The target is an antitoxin Xre/MbcA/ParS-like toxin-binding domain-containing protein from the Parcubacteria group, possibly just one domain of it.

Target sequence: MSVNVAVWDAVQDTLGVDITAALITGQARICKARAKFFEYDADPQNAPVEVIKRFNFVTKIVFLLEGSYNDFGIQRWFLRKRAQLDDASPLEILKGDWDPQDPEPQKVLKLAKETYGGQSAT

Starting nanobody, numbered sequentially along the chain: EVQLVESGGGLVQPGGSLRLSCTASGMISGIRGMGWYRQAPGNQRELAATIFAYGVIIYADSVKGRFTISRDKNTVYLQMNSLKPEDTAVYYCHLLRRSSDSPPYIYWGQGTQVTVSS

Backbone model:
Amino acid sequence: MSVNVAVWDAVQDTLGVDITAALITGQARICKARAKFFEYDADPQNAPVEVIKRFNFVTKIVFLLEGSYNDFGIQRWFLRKRAQLDDASPLEILKGDWDPQDPEPQKVLKLAKETYGGQSAT
Amino acid sequence: EVQLVESGGGLVQPGGSLRLSCTASGMISGIRGMGWYRQAPGNQRELAATIFAYGVIIYADSVKGRFTISRDKNTVYLQMNSLKPEDTAVYYCHLLRRSSDSPPYIYWGQGTQVTVSS
Repeated sequence: MSVNVAVWDAVQDTLGVDITAALITGQARICKARAKFFEYDADPQNAPVEVIKRFNFVTKIVFLLEGSYNDFGIQRWFLRKRAQLDDASPLEILKGDWDPQDPEPQKVLKLAKETYGGQSAT
Repeated sequence: EVQLVESGGGLVQPGGSLRLSCTASGMISGIRGMGWYRQAPGNQRELAATIFAYGVIIYADSVKGRFTISRDKNTVYLQMNSLKPEDTAVYYCHLLRRSSDSPPYIYWGQGTQVTVSS
């Protein structure tokens, strides 16, 4: 039940507030997601357990993508629809109240693992 | 610029153990992660294990519980226990470098062969 504040700041810097809020807060509407995100950002170590679980899962995806993309590319990666996800985007799957252990979030992680280091070697 | 020197591969019987190590040399700032990919003959490369900054660790599902990645400064280690024939592959060390002033970049080692057979 903990989060590393340096990781919290790094992921937020990479994704920006709106994408981070949509991914982790459990709120489907952006205004509510943004409001909840600012509440947690004031003290990330005390965020709800479900928010911390989603954040830690998103962190793995972001760090895997850092090998292939700059910040803008990572943001677009979450927004782009993909045939591997039945024409959904990663954000559409990881929006609202999702559980990292469910099959659809696991497909997103698998896609990120396949991206890591394999597309633009040397 | 950056060189990765791998060691620890070899031949081992099923159920055995090996420990891989990889040391990075050169001017190294912005290390975001270090880890190991593997590639069996006829297969695509797959991530085996990576340890990122702040202790974030990712394993392939096929090695969880059997492999342990750790890092001490510029050296990454992969302890491989309960080895199976399907772990046979060339294991490539990698280092992800990222800084605010440069695009991300991955350095690769030359690979070390791990063979698990009776």

All structures and outcomes here are computed rather than measured, and real binding may differ.

## Candidate 1: positions 32, 54 and 58

The binder edits are Arg32→Ile in CDR1, with Tyr54→Phe and Ile58→Val in CDR2. On the target, Arg32 rests against Phe63 and forms a salt bridge with Glu66, Tyr54 covers Ala6 and Val7, and Ile58 meets Lys60 and Leu64.

Compared with the starting design, this candidate is predicted to reduce affinity. Ile32 touches Glu66 but cannot pair with its charge, Phe54 keeps only Val7, and Val58 moves to Lys113 and Tyr116. The binder's Arg98 also loses its contacts, so weaker polar pairing may be responsible. The starting sequence remains the working design.

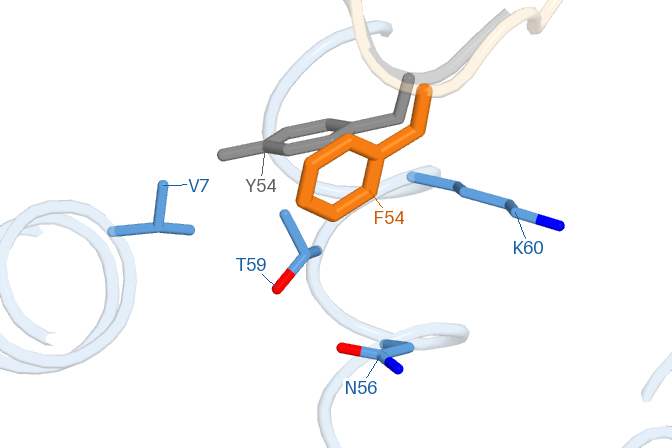
Tyr54→Phe near target Val7, Asn56, Thr59 and Lys60, with the old binder overlaid on the new pose: old side chain gray, new one orange, target residues blue. In every panel, a dashed line is a polar contact in that particular model; a bond that most other predictions lack is treated as absent in the text.

## Candidate 2: positions 94 and 98

His94→Phe and Arg98→Lys both alter CDR3. His94 lies against the target's Tyr116 and hydrogen-bonds to it. Arg98 touches target Glu66, bonds to the Tyr69 backbone and pairs with Asp71.

Our model suggests that these edits severely hinder recognition, leaving no reliable binding pose. Phenylalanine lacks histidine's hydrogen-bonding nitrogens, and lysine offers fewer bonding directions than arginine. Either could matter.

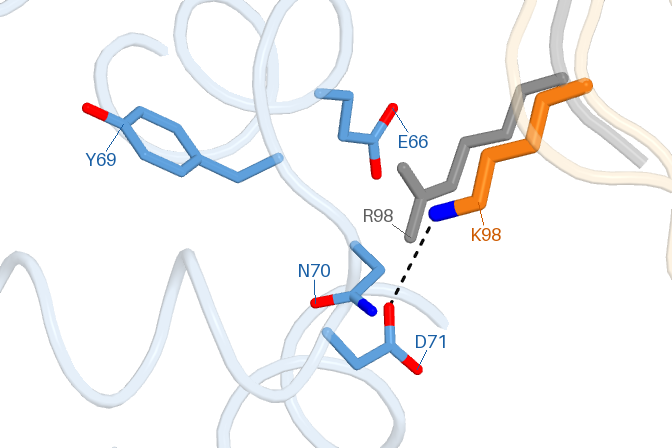
Arg98→Lys beside target Glu66, Tyr69, Asn70 and Asp71.

## Candidate 3: positions 50 and 59

Thr50→Tyr and Tyr59→Asp fall in CDR2. Thr50 only grazes the target's Tyr116, while the backbone of Tyr59 hydrogen-bonds to target Lys113.

The predicted binding call is a large loss. The model cannot place the binder with confidence. A backbone bond should survive a side-chain swap, so crowding by Tyr50 or a disturbed fold around Asp59 seems more likely.

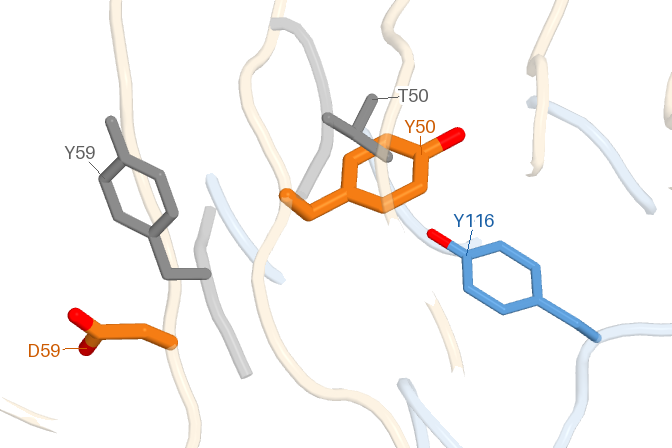
Tyr59→Asp and Thr50→Tyr with target Tyr116.

## Candidate 4: positions 58 and 101

Ile58→Val shortens the CDR2 side chain lying on the target's Lys60 and Leu64. Asp101→Gly changes a CDR3 residue with no lasting target contact.

I'd call this pair a predicted winner for binding, and it becomes the working design. Val58 keeps both partners and adds Lys113, while binder Val56 reaches target Thr59 and binder Pro104 reaches Gly67. Gly101 stays clear of the target. Closer seating or a more flexible loop could explain the gain. Valine at 58 also appeared in candidate 1, so it does not guarantee improvement.

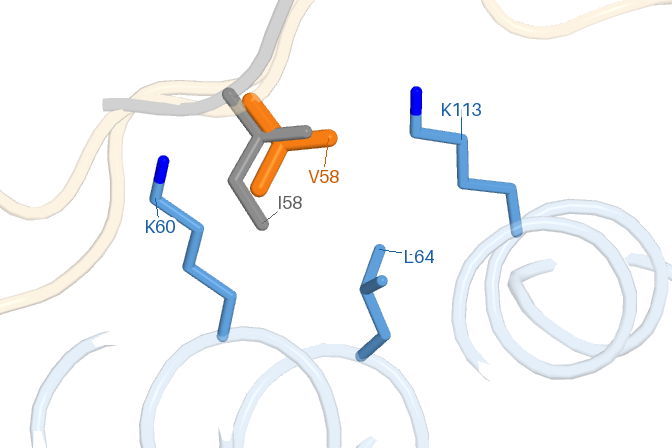
Ile58→Val among target Lys60, Leu64 and Lys113.

## Candidate 5: positions 52 and 106

The edits are Phe52→Ile in CDR2 and Ile106→Glu in CDR3. Phe52 nestles among the target's Phe63, Leu64 and Tyr116, and Ile106 touches target Gly117.

Relative to the working design, these edits are predicted to reduce affinity sharply. No dependable pose emerges. Isoleucine may fit the hydrophobic patch less well than a flat ring, and glutamate may be costly to bury without a charged partner.

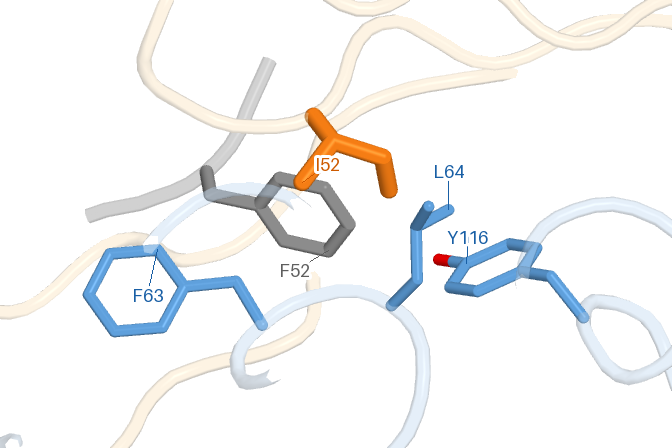
Phe52→Ile facing target Phe63, Leu64 and Tyr116.

## Candidate 6: positions 50, 96 and 106

Thr50→Ala in CDR2 accompanies Leu96→Tyr and Ile106→Val in CDR3. The old residues touch the target's Tyr116, Gly67 and Gly117, respectively.

Our model suggests that the combination greatly hinders recognition, and the pose becomes uncertain. The two shortened side chains may leave gaps, or the tyrosine hydroxyl may lack room.

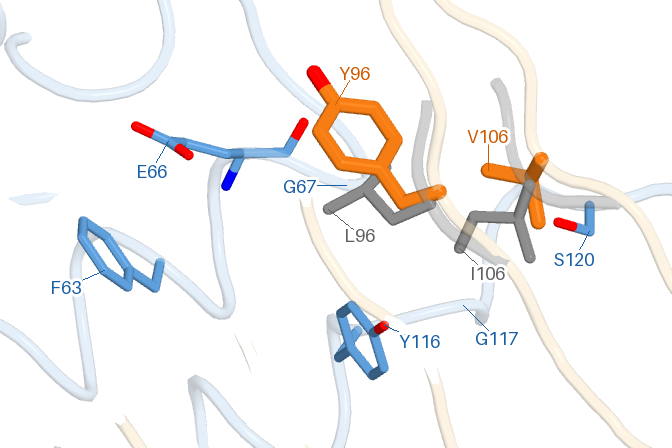
Leu96→Tyr and Ile106→Val, overlaid on the earlier design's pose, near target Glu66, Gly67, Tyr116 and Gly117.

## Candidate 7: positions 56 and 98

This candidate combines Val56→Met in CDR2 with Arg98→Asn in CDR3. Val56 sits on the target's Thr59 and Phe63. Arg98 forms salt bridges with target Glu66 and Asp71 and bonds to the Tyr69 backbone.

The computed binding call is a large loss. Met56 trades Phe63 for Lys60, Asn98 has no persistent contact, and binder Thr50 and Phe52 come away from Tyr116. Asparagine is probably too short, and lacks the charge, to engage this acidic patch, though methionine may share the blame.

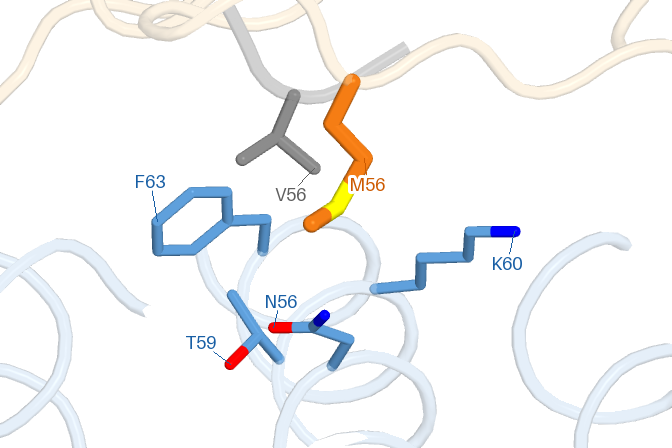
Val56→Met near target Asn56, Thr59, Lys60 and Phe63.

## Candidate 8: positions 52 and 56

Phe52→Tyr and Val56→Ile each enlarge a CDR2 side chain slightly. Phe52 contacts the target's Phe63, Leu64 and Tyr116, and Val56 contacts Thr59 and Phe63.

I'd call these edits a predicted loser for binding. The pose shifts, and both new residues keep only Phe63. Target Tyr116 loses its hydrogen bond from binder Tyr37 and its packing with Leu47 and Thr50, suggesting that the new shapes pry the surfaces apart.

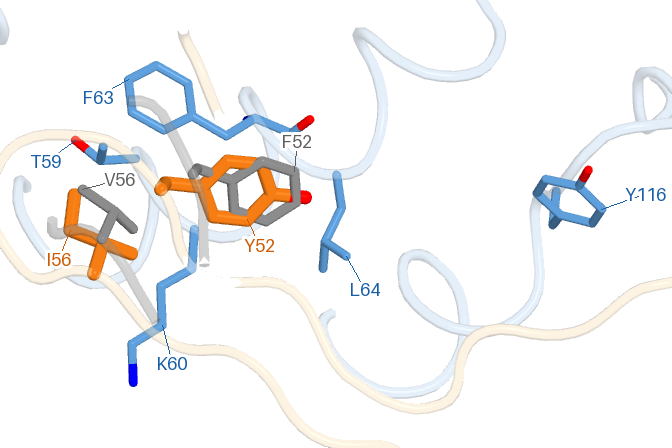
Val56→Ile and Phe52→Tyr near target Thr59, Phe63, Leu64 and Tyr116.

## Candidate 9: positions 96 and 106

Leu96→Phe and Ile106→His put rings into CDR3. Leu96 touches the target's Gly67, and Ile106 its Gly117.

Against the working design, the pair is predicted to enhance affinity, and both edits are carried forward. Phe96 spans Glu66, Gly67 and Tyr116. His106 covers Gly67, Tyr116 and Gly117 and hydrogen-bonds to the Gly67 backbone.

Glycine leaves its backbone exposed, which plausibly suits flat rings. The binder gives up His94's hydrogen bond to Tyr116, and its Arg98 swaps the Glu66 salt bridge for a backbone bond.

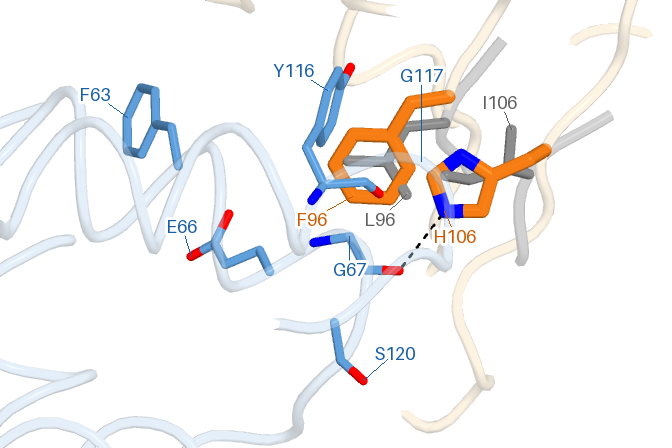
Ile106→His and Leu96→Phe near target Glu66, Gly67, Tyr116 and Gly117.

## Candidate 10: positions 52 and 96

Phe52→Val and Phe96→Thr replace binder rings with small branched side chains. Both rings touch the target's Tyr116, with Phe52 also on Phe63 and Leu64, and Phe96 on Glu66 and Gly67.

Our model suggests that this hinders recognition. Val52 loses Leu64, and Thr96 retains only Tyr116. A new hydrogen bond from binder Thr50 to Tyr116 apparently cannot make up for the thinner packing.

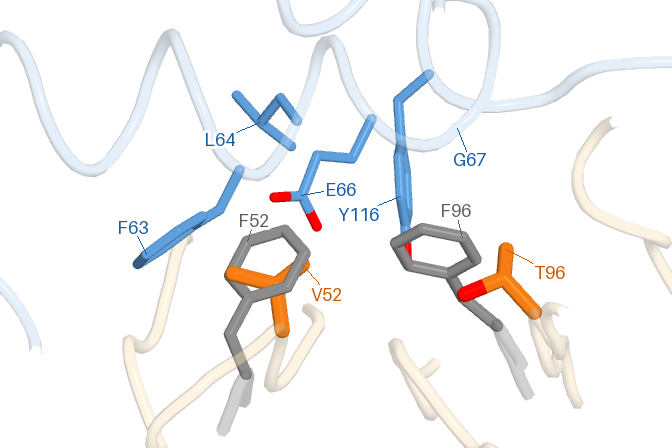
Phe52→Val and Phe96→Thr near target Phe63, Leu64, Glu66, Gly67 and Tyr116.

## Candidate 11: positions 56, 57 and 104

Val56→Thr and Ile57→Gly in CDR2 join Pro104→Ser in CDR3. Val56 lies on the target's Thr59, Lys60 and Phe63, Ile57 brushes Lys60, and Pro104 meets Gly67.

The modelled binding call is a large loss, with no trustworthy pose. Threonine brings a hydroxyl to a largely nonpolar contact, while adding glycine and removing proline may loosen both loops.

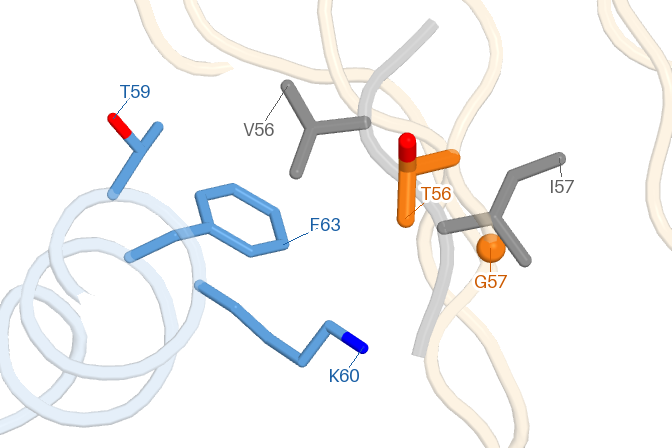
Val56→Thr and Ile57→Gly beside target Thr59, Lys60 and Phe63.

## Candidate 12: positions 52 and 56

The CDR2 edits are Phe52→Trp and Val56→Glu. Both old residues touch the target's Phe63, with Phe52 extending to Leu64 and Tyr116, and Val56 to Thr59 and Lys60.

I'd call this a heavy loser for predicted binding. The model finds no convincing placement. Tryptophan may overfill the space, and glutamate puts a charge beside Phe63 that nearby Lys60 may not offset.

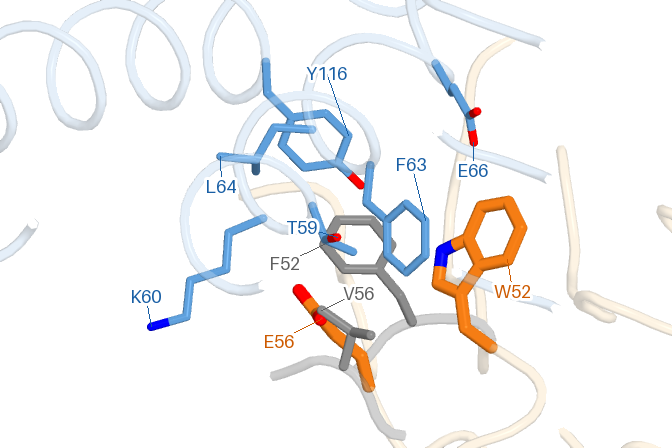
Phe52→Trp and Val56→Glu near target Lys60, Phe63, Leu64 and Tyr116.

## Candidate 13: positions 29, 53 and 55

Ser29→Asp in CDR1 comes with Ala53→Ile and Gly55→Asp in CDR2. Ala53 skims the target's Phe63, and the other two have no consistent contact.

Compared with the working design, this set is predicted to enhance affinity, and all three edits are kept. Ile53 still only skims Phe63, and neither aspartate engages the target. The contacts do not explain the gain, though loop shape or overall charge might contribute.

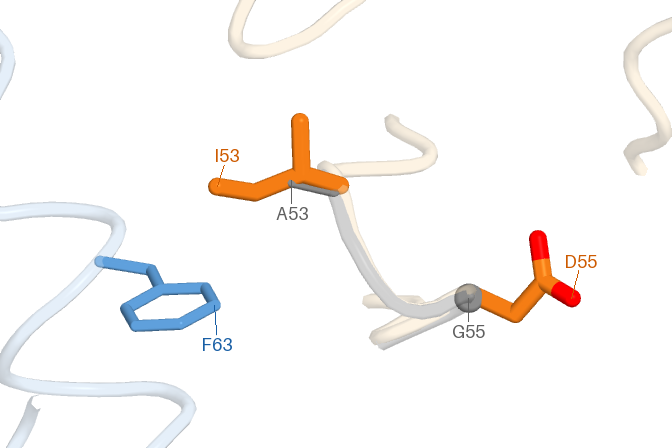
Ala53→Ile and Gly55→Asp with target Phe63.

## Candidate 14: positions 54 and 58

Tyr54→Ile and Val58→Asp alter CDR2. Tyr54 covers the target's Ala6, Val7 and Phe63, while Val58 meets Lys60, Leu64 and Lys113.

Our model suggests that these edits severely hinder recognition, and no pose is secure. Isoleucine lacks the ring's reach. Aspartate might seem suited to the lysines, but valine probably fits against their hydrocarbon stems and Leu64, where a charge is unwelcome.

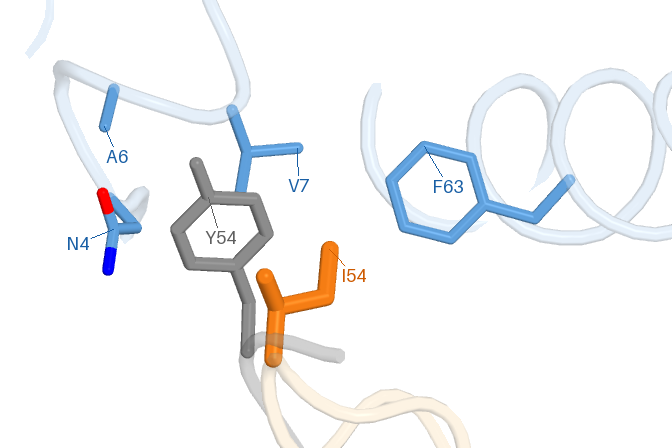
Tyr54→Ile, overlaid on the earlier design's pose, near target Asn4, Ala6, Val7 and Phe63.

## Candidate 15: positions 52 and 106

Phe52→Met and His106→Gln exchange binder rings for flexible chains. Phe52 contacts the target's Phe63, Leu64 and Tyr116. His106 bonds to the Gly67 backbone and covers Gly67, Tyr116 and Gly117.

The predicted binding call is a large loss. Met52 keeps the same partners, but Gln106 holds only Gly117 and loses the hydrogen bond. That points toward position 106, although methionine may also pack less firmly.

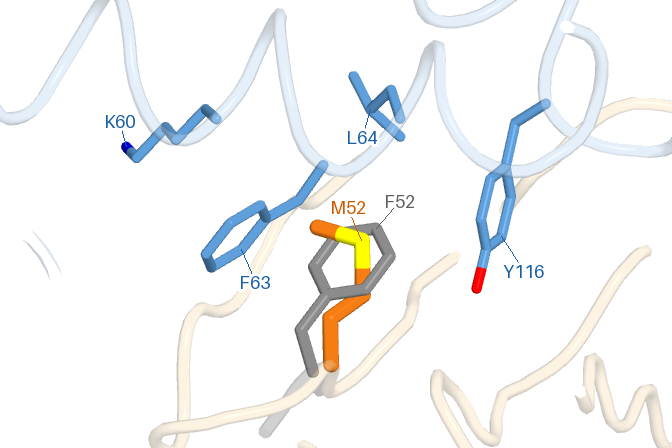
Phe52→Met among target Lys60, Phe63, Leu64 and Tyr116.

## Candidate 16: positions 28, 98 and 102

Ile28→Thr in CDR1 joins Arg98→Lys and Ser102→Gly in CDR3. Only Arg98 has regular contacts, bonding to the backbone of the target's Glu66 and Tyr69.

I'd call this neutral for predicted binding, and the edits are not kept. Lys98 makes only glancing contact with those residues, while Thr28 and Gly102 stay away. Arginine's bonds therefore look dispensable here. This casts suspicion on His94→Phe in candidate 2, although the surrounding sequence has since changed.

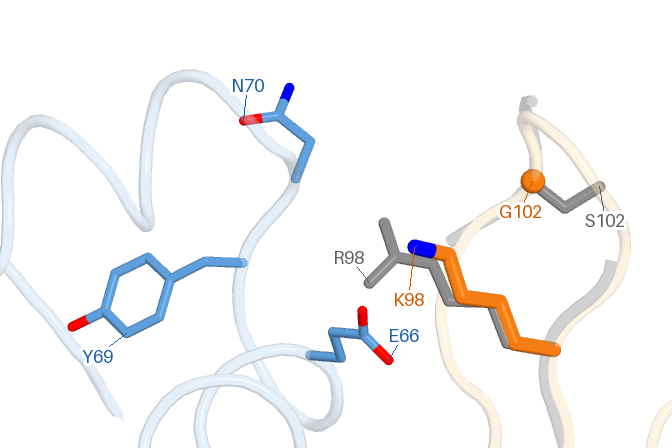
Arg98→Lys and Ser102→Gly with target Glu66, Tyr69 and Asn70.

## Candidate 17: positions 56 and 57

Val56→Phe and Ile57→Tyr add rings to CDR2. Val56 rests on the target's Thr59, Lys60 and Phe63, and Ile57 grazes Lys60.

The pair is predicted to preserve affinity, so the working design stands. Phe56 leaves Lys60 and reaches target Val7 and Asn56, while Tyr57 remains peripheral. Binder Tyr54 loses Ala6 and Phe63, and Val58 loses Leu64, so gains and losses may cancel.

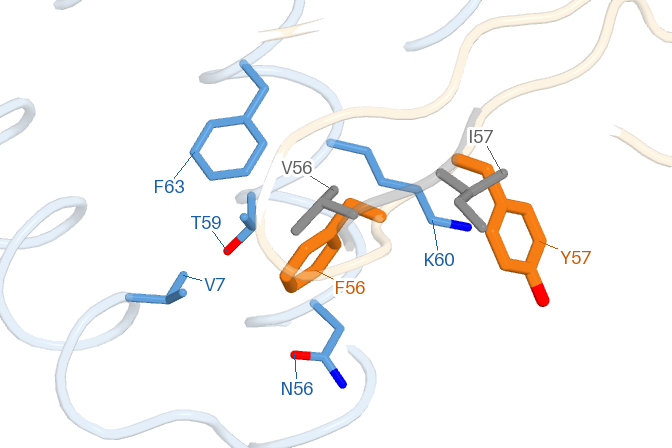
Val56→Phe and Ile57→Tyr near target Val7, Asn56, Thr59, Lys60 and Phe63.

## Candidate 18: positions 53 and 96

The edits are Ile53→Asn in CDR2 and Phe96→Trp in CDR3. Ile53 lightly touches the target's Phe63, and Phe96 spans Glu66, Gly67 and Tyr116.

Our model suggests that they hinder recognition. Asn53 remains marginal, while Trp96 keeps the same partners and adds a hydrogen bond to Tyr116. The contacts leave the decline unexplained.

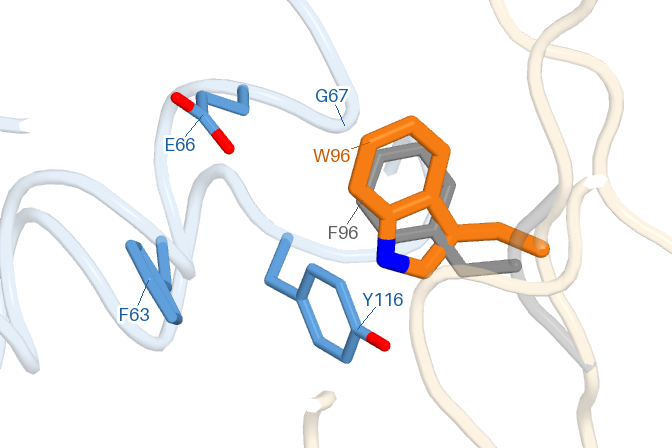
Phe96→Trp near target Phe63, Glu66, Gly67 and Tyr116.

## What the target wants

The best design is candidate 13, predicted to bind far better than the start and with a confidently modelled interface. It carries Ser29→Asp, Ala53→Ile, Gly55→Asp, Ile58→Val, Leu96→Phe, Asp101→Gly and Ile106→His.

Final sequence: EVQLVESGGGLVQPGGSLRLSCTASGMIDGIRGMGWYRQAPGNQRELAATIFIYDVIVYADSVKGRFTISRDKNTVYLQMNSLKPEDTAVYYCHLFRRSSGSPPYHYWGQGTQVTVSS

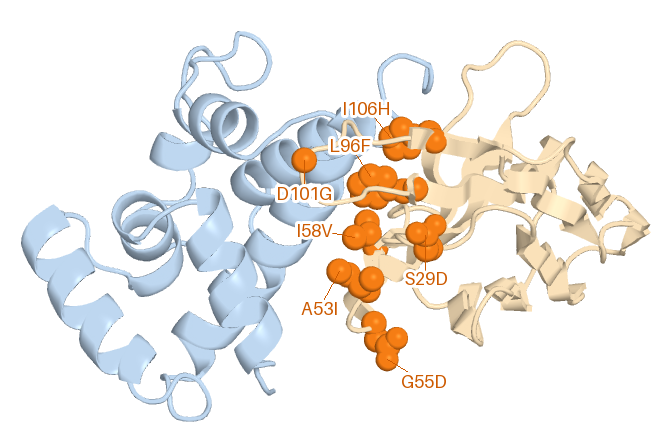
The final complex, with the target pale blue, the binder pale orange and side chains that differ from the start as orange spheres.

The predictions favor a binder that surrounds the target's Tyr116, using framework Tyr37 and Leu47 together with Thr50, Phe52, His94, Phe96 and His106. Phenylalanine at binder position 52 links that site to target Phe63 and Leu64, and every candidate replacing it fares worse. Binder Tyr54 extends the packing to Ala6 and Val7. Position 56 accepts nonpolar valine or phenylalanine, and position 58 suits a compact hydrophobic residue.

Over the target's Gly67 and Gly117, the predictions favor flat rings: phenylalanine at binder position 96 and hydrogen-bonding histidine at 106. Around the edge, binder Arg32 pairs with target Glu66, binder Asp61 and the Tyr59 backbone hold Lys113, and position 98 accepts arginine or lysine.

The predictions disfavor acidic residues at binder positions 56, 58 and 106, the loss of rings at 52, 54, 96 and 106, and larger rings at 52 and 96. Because every candidate combines edits, these preferences are inferences from groups of changes.